The target is biotin synthase from Alphaproteobacteria.

Target sequence: MRSEWLQRTGSQKAIVVFGGWALGSAPFAALQGDADVLFVEDWRDLDGDLPDLGVYQSRALIAFSFGVAAAGHWLALYGDPFDRKVAVNGTLDPVSAAYGIPPDMVEATASALSESSFSGFCRRAGVKPAPAIDVEARRAELRAVAQRGMAPATRFDRIWLSRKDRIFPAAALQSAWADQSAAVRWLDAAPHAPFEVGQTWAEWLA

Starting minibinder: NDFSEEFIEIARLQYRALASYARGYGELSDDNEELYEDILEILEDMLEGSGISLDDFREFLRENIGEDDENSDLYEFILR

Modelled complex:
Amino acid sequence: MRSEWLQRTGSQKAIVVFGGWALGSAPFAALQGDADVLFVEDWRDLDGDLPDLGVYQSRALIAFSFGVAAAGHWLALYGDPFDRKVAVNGTLDPVSAAYGIPPDMVEATASALSESSFSGFCRRAGVKPAPAIDVEARRAELRAVAQRGMAPATRFDRIWLSRKDRIFPAAALQSAWADQSAAVRWLDAAPHAPFEVGQTWAEWLA
Amino acid sequence: NDFSEEFIEIARLQYRALASYARGYGELSDDNEELYEDILEILEDMLEGSGISLDDFREFLRENIGEDDENSDLYEFILR
């Protein structure tokens, strides 16, 4: 687990982003707003130190894709410092036939992982261009996520789901969040990585 | 057609992965070109990444899966 600041404006507000698999911070680079933004990724483990968030007046979480279950596990280990939590195109049981990406698809992806297959993954996720990849590290991350399994029950204030998600099947997303359906908002046309130029952090936190 | 146990395990995993992908997004049909293109791309990427030829994968399907499989639409699609 590693983190980096995407922006440091001197704000009293912090946004912590739990990222997906292998996409890096690029999907979030175009989002606008004046909060301090910490990006967290690499779910091979949950042992990496985060900066002291206690210095902020408020703390919000945005968890994306595999970052959703990573956040659920992390909160159970270290406590919940967030006054607002948002999930985007992910579930608490991310490698699951019913509630996530099918287990055989995750293992086949890990087994066959290459720069070429990763480029295809990025296209299906709606990410251009595909970032550079450390293939062995990202293979190990997929297997670590699969082995870690279902996260503890975690409440979110907003759950953004894309009907056109080509990574997490829409039926699995719907089933996974049935007990929190009041927080769910469906995006009819957005891809797996739904963040676009001209959007704001405040919009995704709403 | 004298495939190793390792080859058979990998090819079976790939076939099950494609079947589970297709089920998550609806049935295969000639009218669903986007799903059809995705399955071909995923298959090509998996075969390249694992060093498996398409001819060997098709022979695996004929010898180990067969046309009466529960995923017969996918089976027939790959063997075209």
């Amino acid at each position: 687990m590693r983190s980096e600041w995407l922006q440091r404006t001197g704000s009293q507000k912090a946004i912590v982003v739990f990222g997906g698999w292998a996409l890096g911070s690029a999907p979030f680079a175009a989002l606008q707003g004046d909060a301090d933004v910490l990006f967290v990724e690499d779910w091979r483990d949950l042992d990496g130190d985060l900066p002291d968030l206690g210095v902020y007046q408020s703390r919000a979480l945005i968890a994306f894709s595999f970052g959703v279950a990573a956040a659920g596990h992390w909160l159970a280990l270290y406590g919940d410092p967030f006054d607002r939590k948002v999930a985007v195109n992910g579930t608490l049981d991310p490698v699951s036939a019913a509630y996530g990406i099918p287990p055989d698809m995750v293992e086949a992806t890990a087994s066959a992982l290459s720069e070429s297959s990763f480029s295809g993954f990025c296209r299906r996720a709606g990410v251009k261009p595909a970032p550079a990849i450390d293939v062995e590290a990202r293979r190990a991350e997929l297997r670590a996520v699969a082995q870690r399994g279902m996260a503890p029950a975690t409440r979110f204030d907003r759950i953004w789901l894309s009907r056109k998600d080509r990574i997490f099947p829409a039926a699995a997303l719907q089933s996974a969040w049935a007990d929190q359906s009041a927080a769910v908002r469906w995006l009819d046309a957005a891809p797996h990585a739904p963040f676009e130029v001209g959007q704001t952090w405040a919009e995704w936190l709403a | 057609n004298d495939f190793s146990e390792e080859f058979i395990e990998i090819a079976r995993l790939q076939y099950r992965a494609l079947a589970s992908y297709a089920r998550g997004y609806g049935e295969l049909s000639d009218d669903n070109e986007e799903l059809y293109e995705d399955i071909l791309e995923i298959l090509e990427d998996m075969l390249e990444g694992s060093g498996i030829s398409l001819d060997d994968f098709r022979e695996f399907l004929r010898e180990n899966i067969g046309e009466d499989d529960e995923n017969s639409d996918l089976y027939e699609f790959i063997l075209r």

All structures and outcomes here are predicted by computer, not measured in the laboratory.

## Mutant 1

In the binder, Gly24 grazes target Pro169, and Met46 lies against target Met105, Ala108 and Ala112. What does Gly24Ala + Met46Leu do?

The predicted effect is positive, making this the best design so far. Ala24 rests on Pro169, while Leu46 keeps both alanines but leaves Met105. Alanine adds a methyl group and favors a helix, and leucine is less flexible than methionine, so either change could be helping.

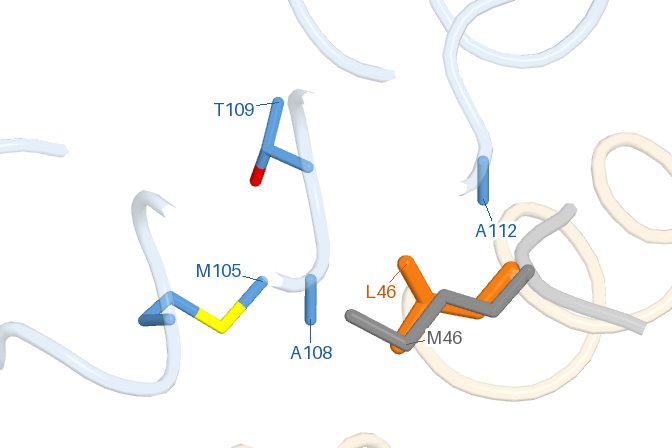
Met46Leu beside target Met105, Ala108 and Ala112, with the old side chain gray, the new one orange and target residues blue. The close-ups each come from a single predicted structure, whose polar contacts are dashed; some don't hold up in repeat predictions, and the text doesn't count them.

## Mutant 2

Binder Arg16 forms a salt bridge with target Asp104, Ser20 touches target Pro102, Leu46 covers target Ala108 and Ala112, and Glu48 hydrogen-bonds to target Ser116. How does Arg16Asn + Ser20Asn + Leu46Ile + Glu48Asn compare?

The predicted effect is strongly negative. Asn20 gains a hydrogen bond to Asp104, but Asn16 and Asn48 find no steady partner, Ile46 loses Ala108, and binder Leu13 comes off the target. The shorter side chains at 16 and 48 probably cannot reach.

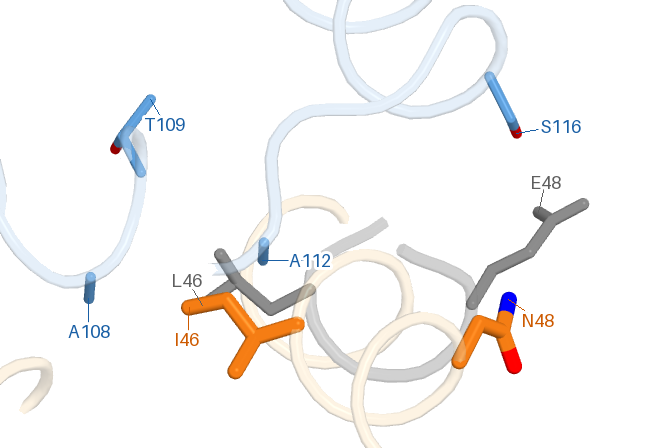
Leu46Ile and Glu48Asn with target Ala108, Ala112 and Ser116.

## Mutant 3

Binder Tyr25 hydrogen-bonds to the backbone of target Arg166 and Ile167 and leans on Arg166 and Pro169. Binder Ser50 skims target Ala112, while Ser29 and Leu40 make no steady contact. What follows from Tyr25Phe + Ser29Ala + Leu40Phe + Ser50Ala?

The predicted effect is neutral, so mutant 1 stays ahead. Phe25 lacks the hydrogen bonds but packs along the target loop from Arg166 to Pro169, which may compensate. The other new residues add no contacts.

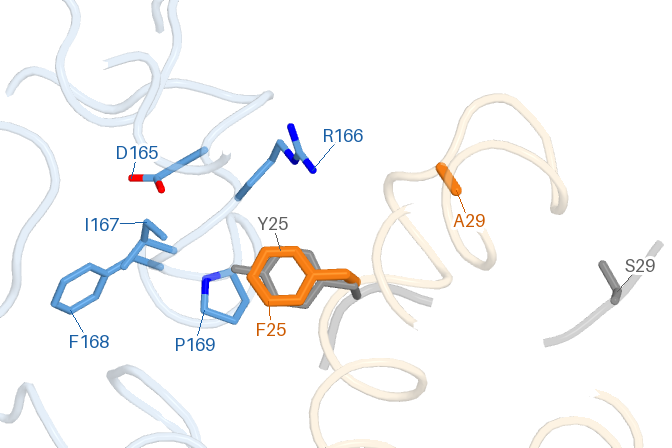
Tyr25Phe and Ser29Ala, with the target loop from Asp165 to Pro169.

## Mutant 4

What about Tyr25Phe + Ser50Ala alone, again replacing the binder tyrosine bonded to the target loop and the serine near target Ala112?

This too is neutral in its predicted effect. Phe25 lies along the same loop, and Ala50 only brushes Ala112. The tyrosine hydroxyl appears dispensable when the ring remains.

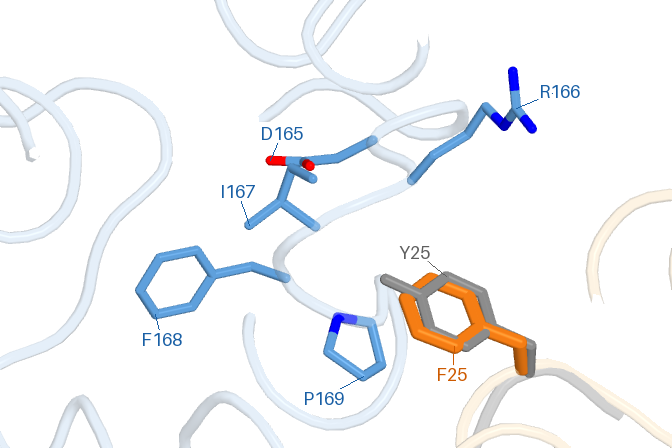
Tyr25Phe against target Asp165 through Pro169.

## Mutant 5

Binder Glu48 hydrogen-bonds to target Ser116, and Gly49 lightly touches target Ala112 and Ser114. Where does Glu48Thr + Gly49Ile lead?

It leads to a large negative predicted effect. Ile49 packs against Ala112, but Thr48 has no steady contact, and binder Leu13 loses target Asp104, Glu107 and Ala108. Bulk in place of glycine may tilt the binder, and both new residues branch close to the backbone, which helices tend to disfavor.

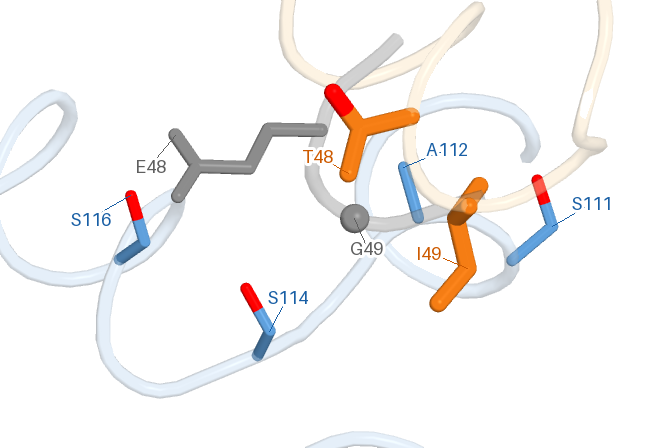
Gly49Ile and Glu48Thr near target Ala112, Ser114 and Ser116.

## Mutant 6

Binder Ile10 grazes target Ser111, and Leu13 sits on target Asp104, Glu107 and Ala108. Binder Tyr21 touches target Met105, and Glu41 pairs with target Arg123 and Arg166. How does Ile10Arg + Leu13Val + Tyr21Phe + Glu41Asp fare?

The predicted effect is negative by a wide margin. Arg10 and Val13 make no steady contact, Phe21 only skims Met105 and Arg166, and Asp41 keeps just Arg123. Lost reach is a plausible cause, though no single change can be blamed.

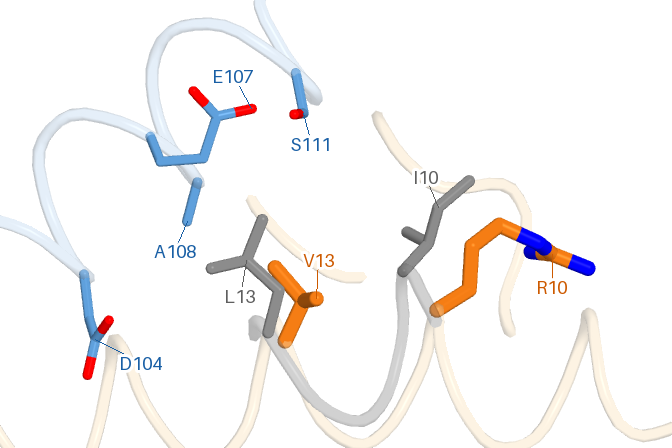
Leu13Val and Ile10Arg with target Asp104, Glu107, Ala108 and Ser111.

## Mutant 7

Along the binder's first helix, Arg16, Tyr21, Ala24 and Tyr25 meet target Asp104, Met105, Pro169 and the Arg166 loop, respectively. What happens with Arg16Tyr + Tyr21Gln + Ala24Trp + Tyr25Asp?

A strongly negative effect is predicted. The binder has no reliable placement, so its new contacts cannot be read. Losing a salt bridge and the rings at 21 and 25, while adding bulk at 24, may disturb too much at once.

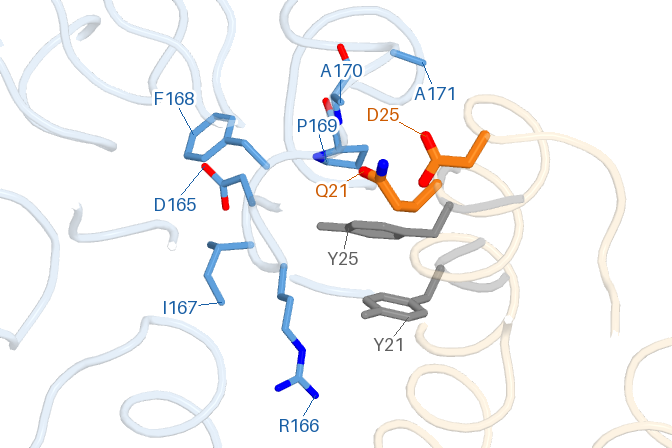
Tyr25Asp and Tyr21Gln laid onto the earlier design's pose, with target Asp165 through Ala171.

## Mutant 8

Binder Ile42 nestles against target Met105 and Arg124, and Ser50 brushes target Ala112. What is the result of Ile42Asp + Ser50Val?

The predicted effect is sharply negative, even though Asp42 forms salt bridges with target Arg123 and Arg124 and Val50 packs on Ala112. The contact between position 42 and Met105 disappears. Putting a charge into a nonpolar contact probably costs more than the salt bridges return, although Val50 may contribute.

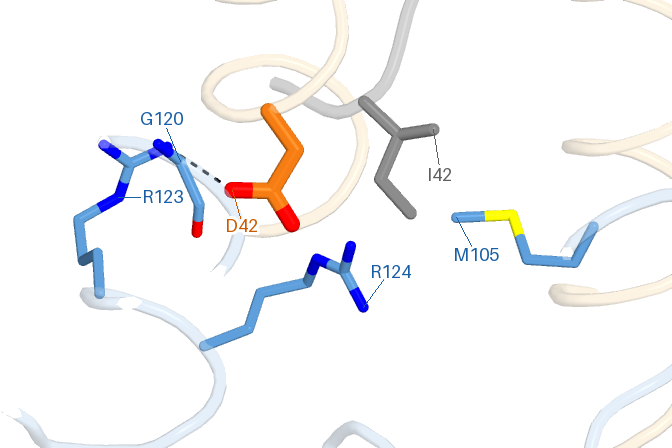
Ile42Asp among target Met105, Arg123 and Arg124.

## Mutant 9

Binder Ala24 rests on target Pro169, Tyr25 bonds to the same loop, and Asp45 touches target Ser117 and pairs with target Arg124. Binder Glu67 has no steady contact. What does Ala24Glu + Tyr25Phe + Asp45Asn + Glu67Tyr bring?

Its predicted effect is about neutral. Glu24 still meets Pro169, Phe25 covers the loop, and Tyr67 finds no partner. Asn45 keeps Ser117 and trades the salt bridge for a hydrogen bond to target Ser116, suggesting that its charge is optional.

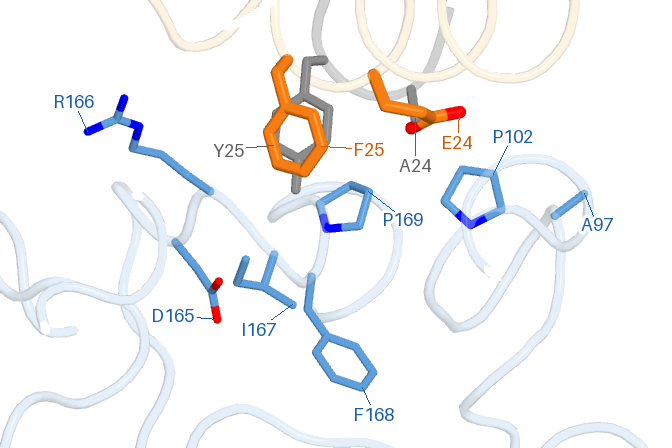
Tyr25Phe and Ala24Glu with target Pro102 and Asp165 through Pro169.

## Mutant 10

Binder Gln14 skims target Ala112 and Tyr25 bonds to the target's Arg166 loop, while Ala11 and Asn64 have no steady partners. How does Ala11Met + Gln14Asn + Tyr25Phe + Asn64His compare?

The predicted effect is again neutral. Asn14 grazes target Ala108, Phe25 packs as before, and Met11 and His64 stay clear of the target. Apart from the familiar ring swap, these changes are peripheral, which probably explains the tolerance.

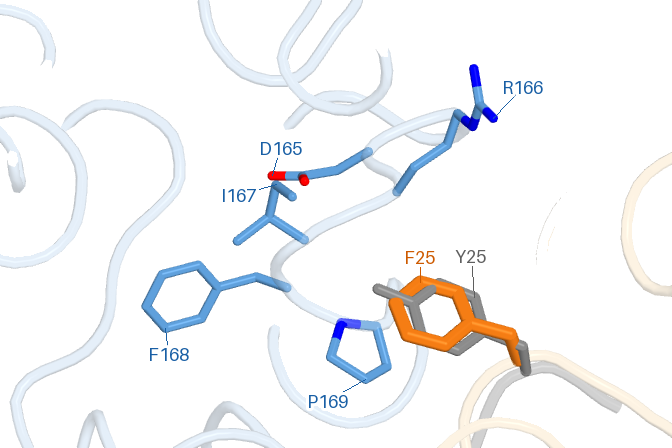
Tyr25Phe alongside target Asp165 through Pro169.

## Mutant 11

Binder Leu13 covers target Asp104, Glu107 and Ala108. Binder Arg16 pairs with target Asp104, Asp38 with target Arg166, and Glu48 bonds to target Ser116. What comes of Leu13Phe + Arg16Asn + Asp38Glu + Glu48Phe?

The predicted effect is heavily negative. Phe13 and Glu38 keep their predecessors' partners, but Asn16 hardly reaches Asp104, and Phe48 touches Ser116 without a hydrogen bond. The lost polar interactions at 16 and 48 are the likeliest cause.

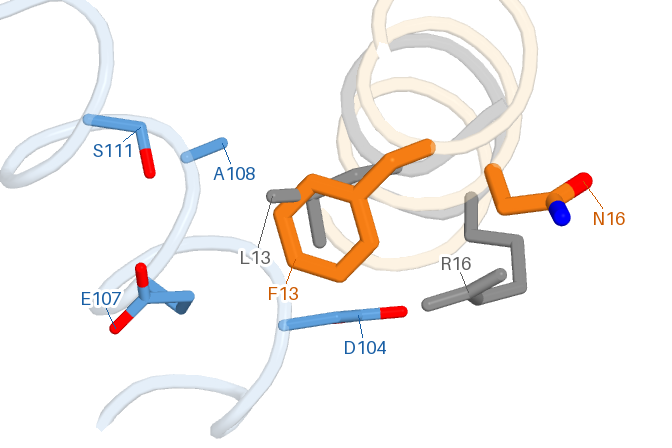
Leu13Phe and Arg16Asn facing target Asp104, Glu107 and Ala108.

## Mutant 12

Binder Ala17 sits against target Asp104 and Met105, and Glu48 bonds to target Ser116. What does Ala17Arg + Glu48Trp do?

The predicted effect is large and negative. The binder shifts, bringing Arg17 to target Ala108 and Trp48 to target Ser114, and binder Leu13 loses its contacts. Arginine probably cannot fit the alanine's space, though the change at 48 could also be responsible.

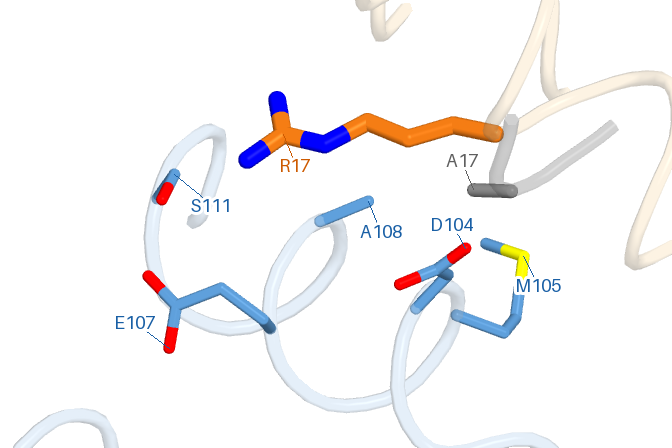
Ala17Arg with target Asp104, Met105 and Ala108.

## Mutant 13

Binder Tyr21 leans on target Met105, and Ala24 on target Pro169. How does Tyr21Glu + Ala24Arg fare?

Here the predicted effect is negative, though less severely. Both contacts persist and Arg24 hydrogen-bonds to the backbone of target Ala97, but binder Tyr25 loses part of its hold on the loop. Glutamate may be a poorer neighbor for methionine than a ring is, or Arg24 may disturb Tyr25.

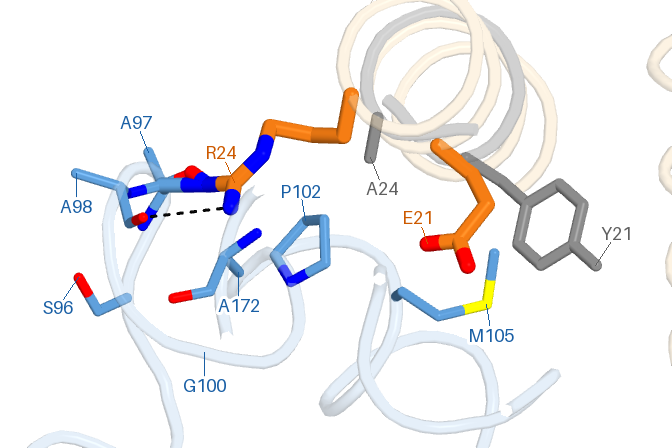
Ala24Arg and Tyr21Glu near target Ala97, Pro102 and Met105.

## Mutant 14

Binder Arg16 has its salt bridge to target Asp104, and Glu48 its hydrogen bond to target Ser116. What follows from Arg16Ile + Glu48Met?

The predicted effect is strongly negative. Ile16 still touches Asp104, Met48 only brushes Ser116, and binder Leu13 loses Asp104. Nonpolar side chains apparently cannot replace these polar interactions, but their separate costs are unknown.

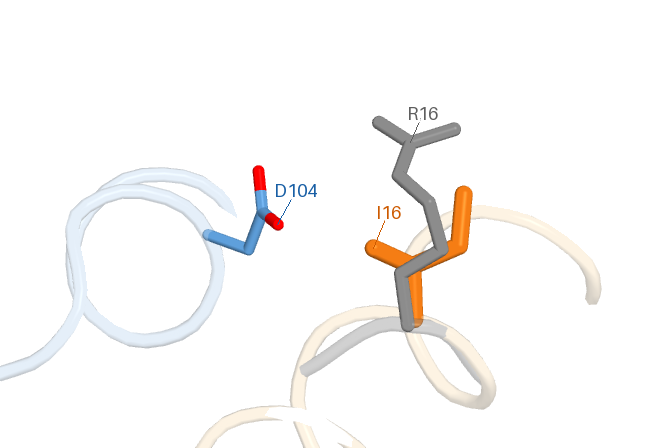
Arg16Ile next to target Asp104.

## Mutant 15

Binder Tyr25 bonds to the backbone of target Arg166 and Ile167, while Asn1, Leu28 and Asn64 have no steady contact. What is the result of Asn1Ser + Tyr25Phe + Leu28Thr + Asn64Tyr?

The predicted effect is positive, and this replaces mutant 1 as the best design so far. Phe25 packs along the loop, Thr28 grazes target Ala171, and Ser1 and Tyr64 find no partners. Earlier Phe25 mutants were neutral, so the other changes probably contribute, but the contacts do not explain how.

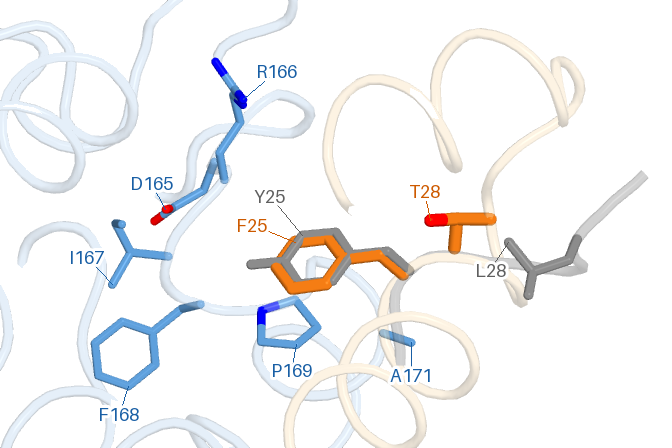
Tyr25Phe and Leu28Thr with target Asp165 through Pro169 and Ala171.

## Mutant 16

Phe77 and Leu79, in the binder's fourth helix, have no steady contact with the target. What does Phe77Tyr + Leu79Met do?

The predicted effect is neutral, and the changes are not kept. Neither new residue engages the target, and such conservative swaps probably leave the fold intact.

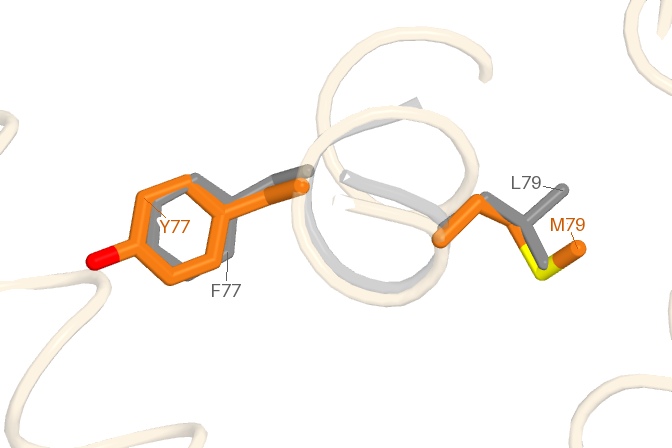
Phe77Tyr and Leu79Met, with no target residue close enough to draw.

## What the predictions favor

The best design overall is mutant 15, predicted to improve on the start and to form a confidently modelled interface. It carries Asn1Ser + Gly24Ala + Tyr25Phe + Leu28Thr + Met46Leu + Asn64Tyr.

Final sequence: SDFSEEFIEIARLQYRALASYARAFGETSDDNEELYEDILEILEDLLEGSGISLDDFREFLREYIGEDDENSDLYEFILR

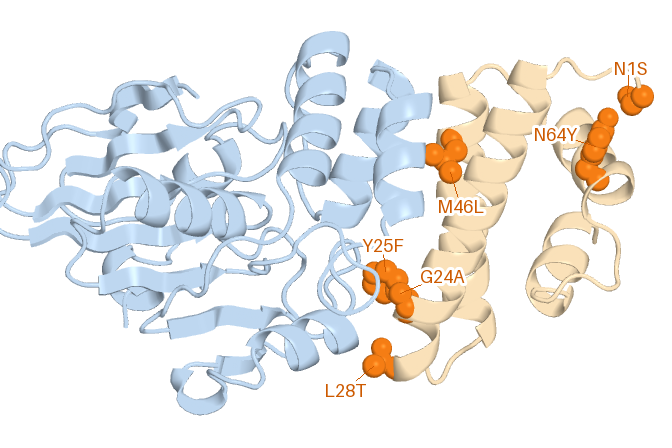
The final complex, with the target pale blue, the binder pale orange and side chains that differ from the start as orange spheres.

The predictions favor a close nonpolar fit to the target helix running from Asp104 to Ala112, supplied by binder Leu13, the small Ala17, Tyr21, Ile42 and Leu46. The target loop from Arg166 to Pro169 suits an aromatic ring at binder position 25, either tyrosine or phenylalanine, with alanine or glutamate beside it at 24.

Around this core, they favor binder Arg16 opposite target Asp104, Glu48 opposite target Ser116, and the acidic Asp38, Glu41 and Asp45 facing target Arg123, Arg124 and Arg166, though asparagine is tolerated at 45. Every mutant that replaces Arg16 or Glu48 does much worse, but always alongside other changes.

With the same caution, the predictions argue against shortening binder Leu13, adding bulk at 17 or 49, and placing a charge at 21 or 42 against target Met105, even when new salt bridges form.